# Substitutions in a minibinder against an Actinomycetes cell entry protein

The target was a cell entry protein from Actinomycetes, possibly a single domain of it.

Target sequence: MSNPFNERVIEEFRANGGVVGGDFAGTDLLLLTTVGARSGLPRTTPLVYLPHGPHLTVFALNGGDPAAPAWYHNLRAHPDRLTAEVGRDTYPVRASEVTDEDEYESLWRRQIAIEPKFATFRARAGRRVPVLLLHREGGGGGGDVSV

Starting binder sequence: QIALPSEEELKEMEKEFPPEMVSILRKLQEKIQELENSDGEDSEALKEEYENDYYDLINFFFIIYLRNNQ

Predicted starting complex, target first:
Amino acid sequence: MSNPFNERVIEEFRANGGVVGGDFAGTDLLLLTTVGARSGLPRTTPLVYLPHGPHLTVFALNGGDPAAPAWYHNLRAHPDRLTAEVGRDTYPVRASEVTDEDEYESLWRRQIAIEPKFATFRARAGRRVPVLLLHREGGGGGGDVSV
Amino acid sequence: QIALPSEEELKEMEKEFPPEMVSILRKLQEKIQELENSDGEDSEALKEEYENDYYDLINFFFIIYLRNNQ
């Protein structure tokens, strides 16, 4: 765990069924656990998310920084070792990057309608910001349809 | 690679965020820079951990900024 601010958010998230108060009140948060691209160590990051059908949308926005966030690089390096926590649920996920232009812009419009500052940060980034869908994976794999 | 903040950016952050947050960023920046000069293979994994710490702190600032309308 990297800093006391993240640790407190994670502890509160887990203690209160995914609800974090104070400065985070009313913000839809998930916890994404990735594995360090080189270290192989797990790292958990609180992220703003947007529901999209059965999937969860996250934006690799890094606060408008020109560089992509570390969790995105970790995700790309170890795409089969991702865990999401939403509410009281914890489950493995896989990620897909949104490449269809209409879907990409639709998700941005939806997120900006909820939180207008996403438009500011998108513009500040000065790059194509990856938009990722997190797909929940079942405990035995989603492909066990023979039973 | 991480894009470390300039001294000007750090000074602007000190005006708006708790000094202890910015102090942690400065320490992480120093550790990353020290490891840039190291040749050990273990230093790259350790550098990655400090870079992850740095980006996690930036992400925390970002979420607070969304709610506080700064």
């Amino acid at each position: 765990m990297s800093n006391p601010f993240n640790e407190r958010v994670i502890e509160e998230f887990r203690a209160n069924g995914g609800v974090v108060g104070g400065d985070f009140a009313g913000t839809d948060l998930l916890l994404l656990t990735t594995v360090g691209a080189r270290s192989g160590l797990p790292r958990t990051t609180p992220l703003v998310y947007l529901p999209h059908g059965p999937h969860l949308t996250v934006f690799a926005l890094n606060g408008g920084d020109p560089a992509a966030p570390a969790w995105y690089h970790n995700l790309r390096a170890h795409p089969d070792r991702l865990t999401a926590e939403v509410g009281r649920d914890t489950y493995p996920v896989r990620a897909s990057e949104v490449t269809d232009e209409d879907e990409y812009e639709s998700l941005w419009r939806r997120q900006i309608a909820i939180e207008p500052k996403f438009a500011t940060f998108r513009a500040r980034a000065g790059r194509r910001v990856p938009v990722l869908l997190l797909h929940r994976e079942g405990g035995g794999g989603g492909g066990d349809v023979s039973v | 690679q991480i894009a470390l903040p300039s001294e000007e950016e750090l000074k602007e952050m000190e005006k708006e965020f708790p000094p202890e947050m910015v102090s942690i960023l400065r320490k992480l920046q120093e550790k990353i820079q020290e490891l840039e000069n190291s040749d050990g293979e273990d230093s790259e994994a350790l550098k990655e951990e400090y870079e992850n710490d740095y980006y996690d702190l930036i992400n925390f600032f970002f979420i607070i900024y969304l709610r506080n309308n700064q």

All structures and binding effects described here are computed predictions that experiments would have to confirm.

## 1. Candidate D53G

D53G, in the binder's third helix, weakened predicted binding. Asp53 had formed a salt bridge with target Arg43 and rested against target Ser2, whereas the glycine candidate could not be placed reliably on the target. Glycine removes the charge and also favors helices poorly, and either effect may have contributed. The starting design remained the template.

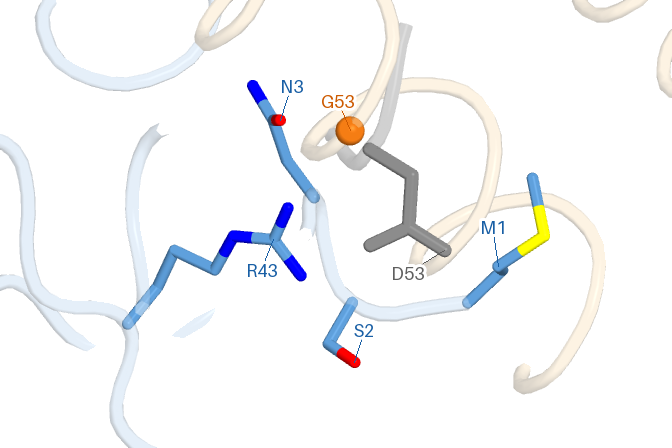
D53G near target Met1, Ser2, Asn3 and Arg43, with the old side chain in gray, the new one in orange and target residues in blue. These views use one predicted model apiece and draw its polar contacts as dashes; the text follows the consensus of the predictions, so the two can differ.

## 2. Candidate M21R

M21R, in the second helix, gave a poorer predicted binder and was discarded. Met21 had lain against the ring of target Phe5, and with arginine the binding mode became uncertain. A charged side chain was probably a poor replacement for flexible, nonpolar methionine at this hydrophobic patch.

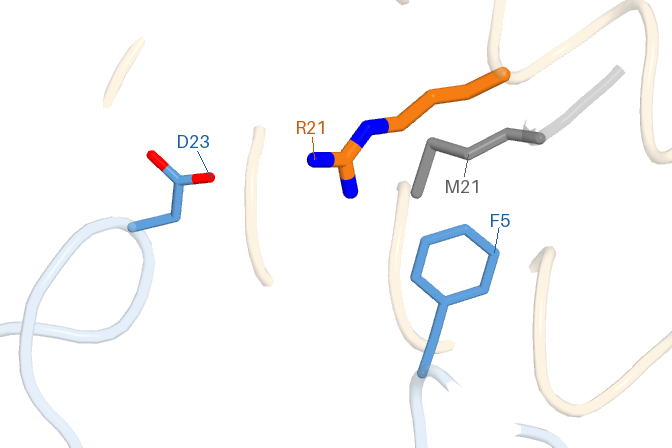
M21R with target Phe5 and Asp23.

## 3. Candidate F62Y

The third-helix substitution F62Y was computed to be unfavorable and was not kept. Phe62 had nestled among target Leu61, Gly63, Phe118 and Phe121, but no dependable complex emerged with tyrosine. The added hydroxyl may have lacked room or a hydrogen-bonding partner in this largely nonpolar site.

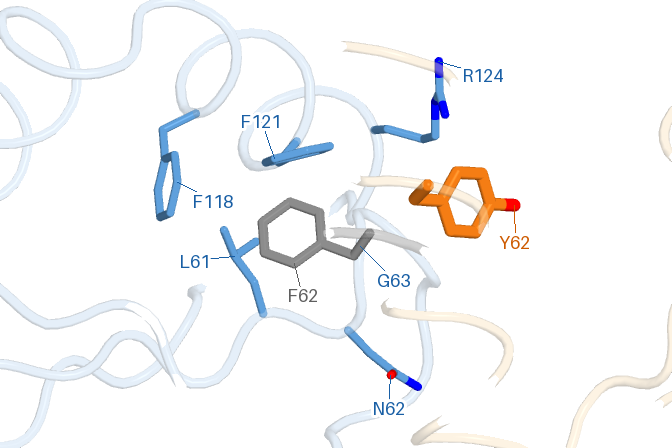
F62Y with target Leu61, Asn62, Gly63, Phe118, Phe121 and Arg124.

## 4. Candidate L66W

With L66W, one helical turn further along, the candidate ranked worse, and the template stood. Leu66 had fitted against target Lys117, Phe118 and Phe121. Tryptophan left the binder's placement in doubt, suggesting that its bulky, rigid ring did not fit the space that leucine filled.

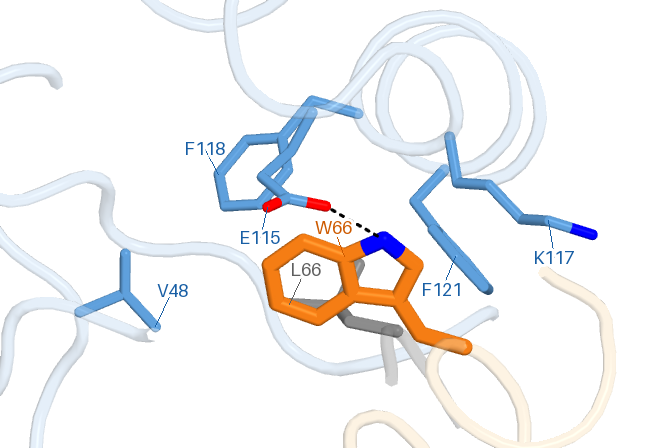
L66W with target Val48, Glu115, Lys117, Phe118 and Phe121.

## 5. Candidate F62Y/R67Q

F62Y/R67Q was expected to be a weaker binder and was set aside. Besides altering the hydrophobic contact at position 62, it replaced Arg67, near the end of the third helix, which had hydrogen-bonded to target Thr27 and the backbone of target Ala25. The model again found no convincing arrangement. Because F62Y alone had done the same, the effect of glutamine could not be judged.

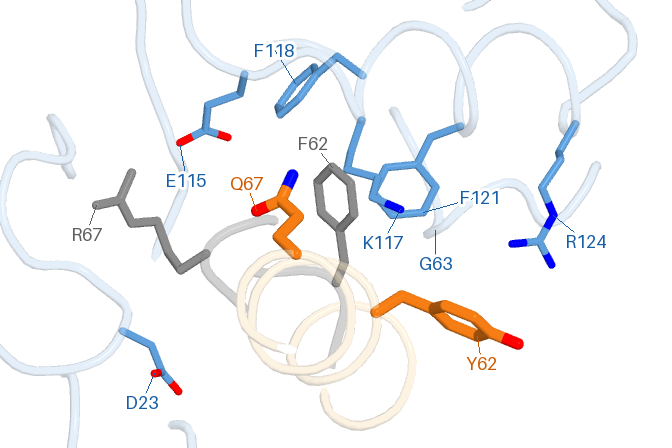
F62Y/R67Q with target Asp23, Gly63, Glu115, Lys117, Phe118, Phe121 and Arg124.

## 6. Candidate Y55S

Predicted binding was stronger with Y55S, in the middle of the third helix. Tyr55 had leaned on target Asn62, Pro69 and Ala70. Serine still touched Ala70 and added hydrogen bonds to its backbone and to Asn62, while binder Asp53 lost its contact with target Ser2. A small hydroxyl side chain seemed to suit these polar groups better than a large ring. This candidate became the template.

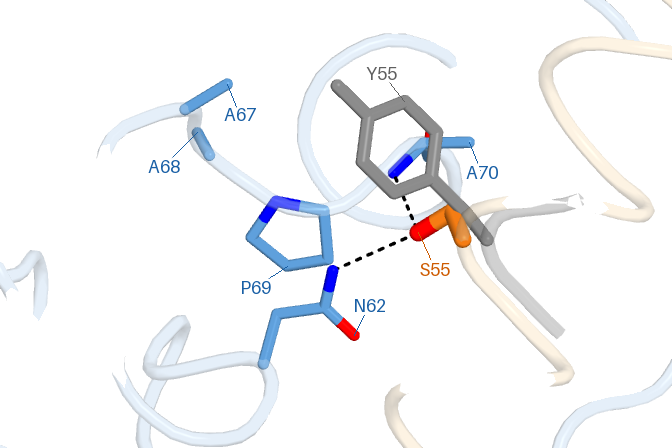
Y55S with target Asn62, Ala67, Ala68, Pro69 and Ala70.

## 7. Candidate P5A

P5A, in the binder's N-terminal loop, ranked better and was carried forward with Y55S. Neither proline nor alanine made a lasting contact with the target. Elsewhere, binder Asp56 gained packing against target Thr45, and binder Ile63 lost contact with target Leu29. These shifts did not clearly explain the result, although removing proline may have freed the loop's backbone.

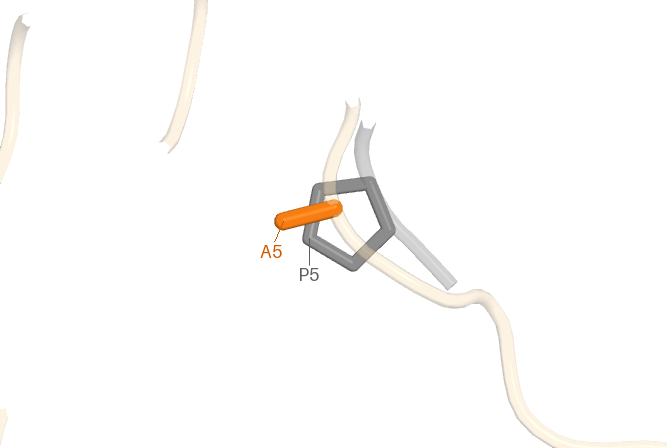
P5A, with the previous binder superimposed on the new pose and no target residue near enough to draw.

## 8. Candidate E48P/N69D

E48P/N69D, which altered the third helix and the C-terminal tail, was computed to be unfavorable and was dropped. Glu48 had lain along target Gly36, Ala37 and Arg38, hydrogen-bonding to the backbone from Ala37 to Ser39 and to Ser39 itself. Proline retained only a contact with Arg38. Asn69 had hydrogen-bonded to target Lys117, which aspartate merely grazed.

Binder Ala45 and Glu49 also lost packing against the target loop, although Ile63 regained target Leu29. Losing the glutamate's hydrogen bonds and placing proline inside a helix were plausible causes, but the two substitutions were not tested separately.

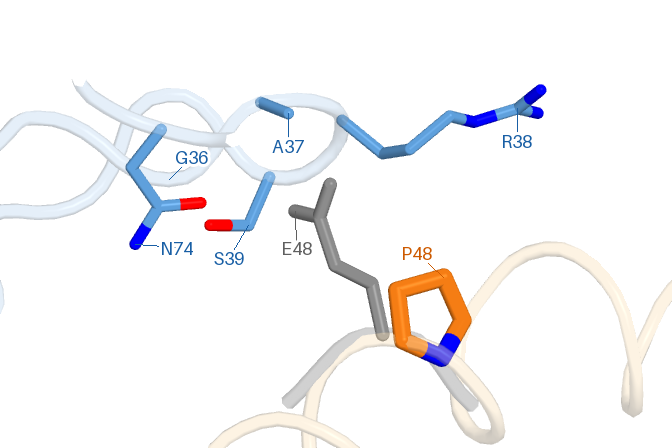
E48P with target Gly36, Ala37, Arg38, Ser39 and Asn74.

## 9. Candidate A3R

A3R, in the N-terminal loop, left predicted binding about the same and was not adopted. Ala3 had only brushed target Asp65 and Ala67, whereas arginine reached far enough to form a salt bridge with Asp65 and lie against Pro66. Binder Gln1 gained a contact with target His73, and binder Asn52 lost one with target Ala70. The new ion pair brought no net benefit, perhaps because fixing a long, flexible side chain carries a cost.

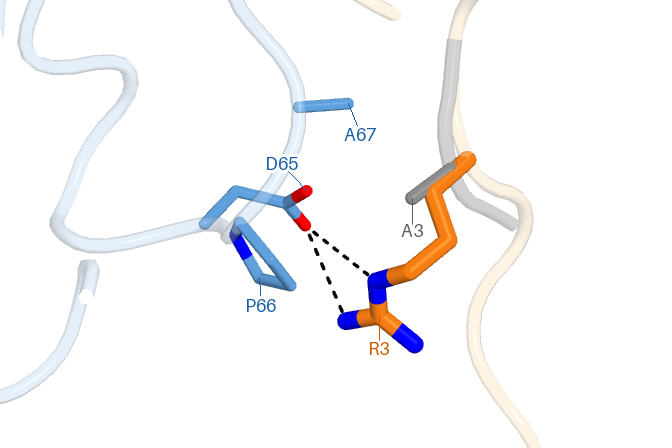
A3R with target Asp65, Pro66 and Ala67.

## 10. Candidate D53S

The D53S candidate was a poorer predicted binder, so aspartate was retained. Serine exchanged the salt bridge with target Arg43 for hydrogen bonds to that residue and to the backbone of target Met1. Binder Asn52 also lost its hydrogen bond to Arg43, and Leu57 and Ile64 parted from target Phe5 and Phe24, respectively. Together with D53G, this suggested that the negative charge mattered at position 53.

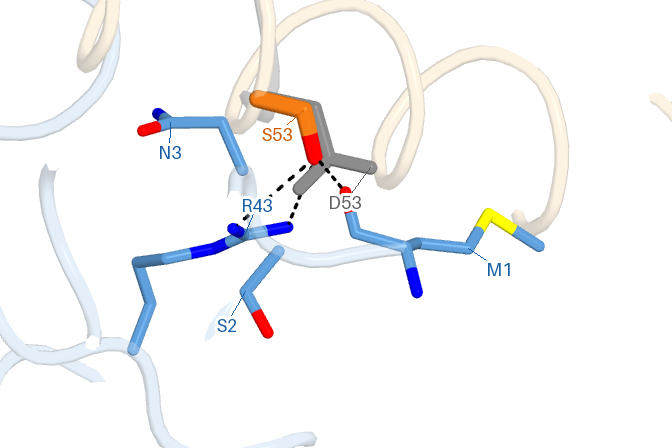
D53S with target Met1, Ser2, Asn3 and Arg43.

## 11. Candidate Y65S

Y65S, late in the third helix, was expected to yield a stronger binder and joined Y55S and P5A in the template. Tyr65 had rested on target Lys117 and Phe121. Serine gave up that packing but preserved the backbone hydrogen bond to Lys117. Binder Ile63 regained contact with target Leu29, while binder Glu44 lost its salt bridge to target Arg38. Removing the ring may have let the helix settle better, though the contacts alone did not account for the gain.

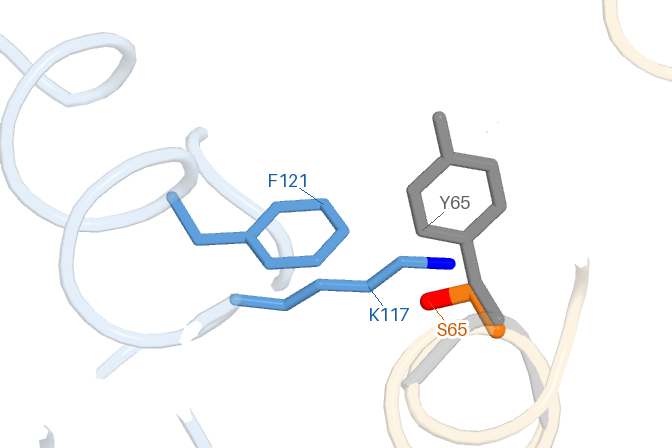
Y65S with target Lys117 and Phe121.

## 12. Candidate A3S

A3S was computed to be roughly neutral, and the template was unchanged. Like alanine, serine scarcely reached target Asp65 and Ala67, so its hydroxyl apparently added little. At the binder's other end, Arg67 lost its hydrogen bond to the backbone of target Ala25 without evident cost.

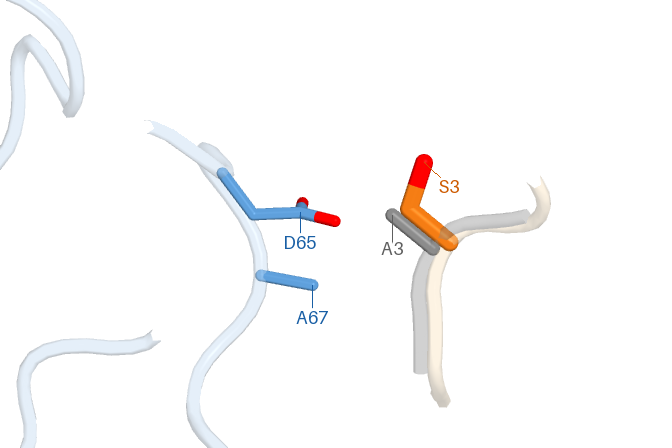
A3S with target Asp65 and Ala67.

## 13. Candidate N69S

With N69S the candidate ranked about level with the template and was not taken further. In this background Asn69 only skimmed target Lys117, and serine did likewise. Binder Glu49 lost its packing against target Ser39. The tail side chain appeared too loosely engaged for this exchange to matter.

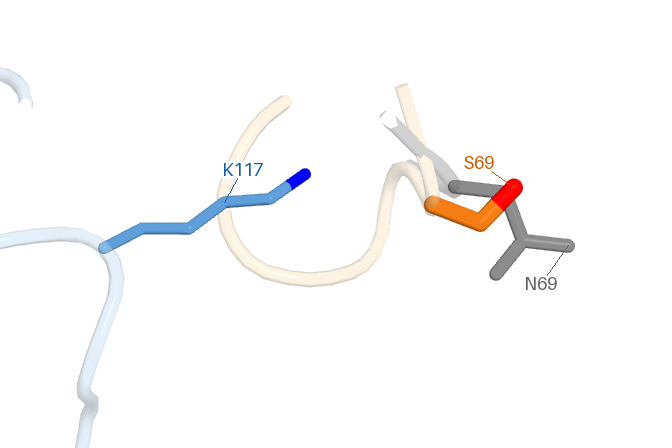
N69S with target Lys117.

## 14. Candidate E44D

Predicted binding was essentially unchanged by E44D, early in the third helix, and glutamate stayed. Glu44 had made only a glancing contact with target Arg38. The shorter aspartate packed against it but formed no salt bridge, which may explain why the closer contact made little difference.

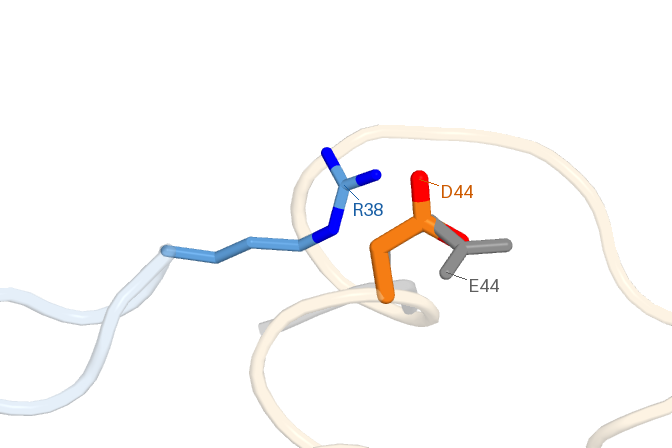
E44D with target Arg38.

## 15. Candidate A3R/R67K

A3R/R67K was computed to be favorable and became the template. Arg3 again replaced alanine's marginal contacts with a salt bridge to target Asp65 and packing against Pro66. Arg67 had hydrogen-bonded to target Thr27 and the backbones of Ala25 and Gly26, and had paired with target Glu115. Lysine kept only the Glu115 salt bridge. Binder Glu49 and Asn52 lost packing against target Ser39 and Ala70, respectively.

A3R alone had been neutral on an earlier template, which hinted at a role for lysine or for the combination. R67K was never tested alone, however, and the contacts did not show why it would help.

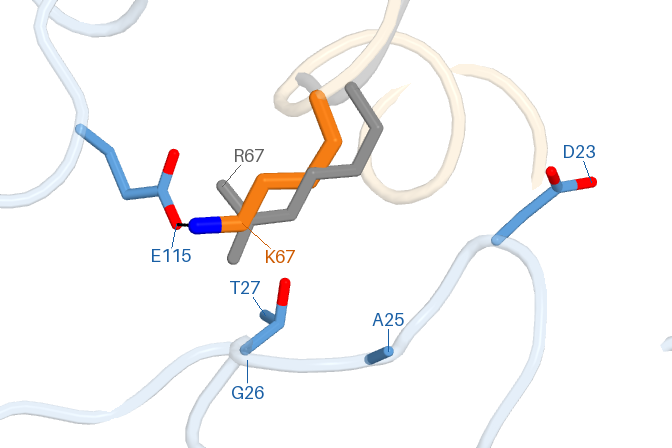
R67K with target Asp23, Ala25, Gly26, Thr27 and Glu115.

## 16. Candidate E44L

E44L gave neither a better nor a poorer predicted binder and was not retained. Leucine lay against target Arg38, as glutamate did in this template. Binder Glu41 gained a salt bridge to Arg38, possibly compensating for the removed charge, and binder Ile2 lost contact with target Ala70.

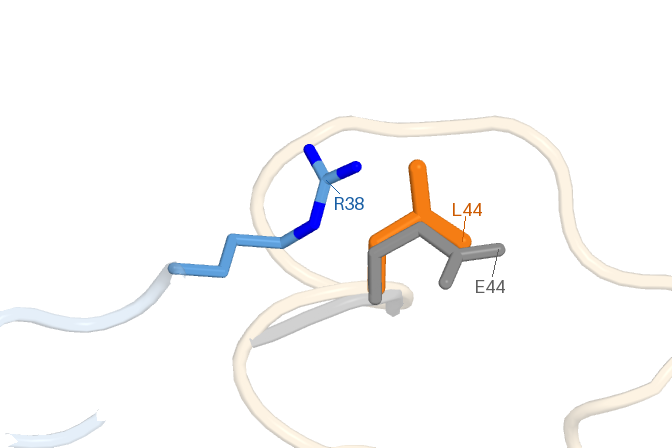
E44L with target Arg38.

## Final design

The best design was candidate 15, carrying A3R/P5A/Y55S/Y65S/R67K. Its predicted binding was far stronger than that of the starting design, and its interface was modelled with confidence.

Final binder sequence: QIRLASEEELKEMEKEFPPEMVSILRKLQEKIQELENSDGEDSEALKEEYENDYSDLINFFFIISLKNNQ

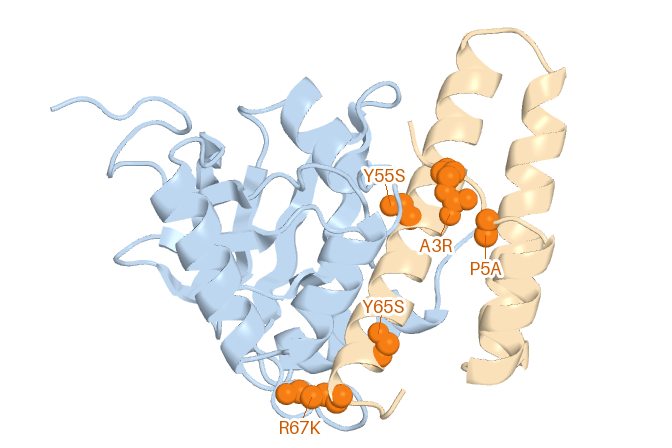
The final complex, with the target in pale blue, the binder in pale orange and side chains that differ from the start as orange spheres.

## What the predictions favored

The third helix carried most of the modelled interface. Its polar section favored an acidic residue at position 53, joining Asp56 against target Arg43. Binder Glu48 hydrogen-bonded to the target's Ala37–Ser39 loop, and binder Asn52 to target Arg43 and Asn74.

The target's aromatic patches favored nonpolar partners of suitable size. Binder Met21, Ile24, Leu57 and Phe60 covered target Phe5, and binder Phe60, Ile63 and Ile64 met target Phe24, although of these only Met21 was varied. Binder Phe62 and Leu66 fitted against target Phe118 and Phe121.

The predictions preferred serine to tyrosine at binder positions 55 and 65, and alanine to proline at position 5. They also favored Arg3 and Lys67 as a pair, facing target Asp65 and Glu115. Position 44 tolerated aspartate or leucine, and position 69 tolerated serine. The changes to avoid, by these predictions, were glycine or serine at 53, arginine at 21, tyrosine at 62, tryptophan at 66, and proline at 48 combined with aspartate at 69.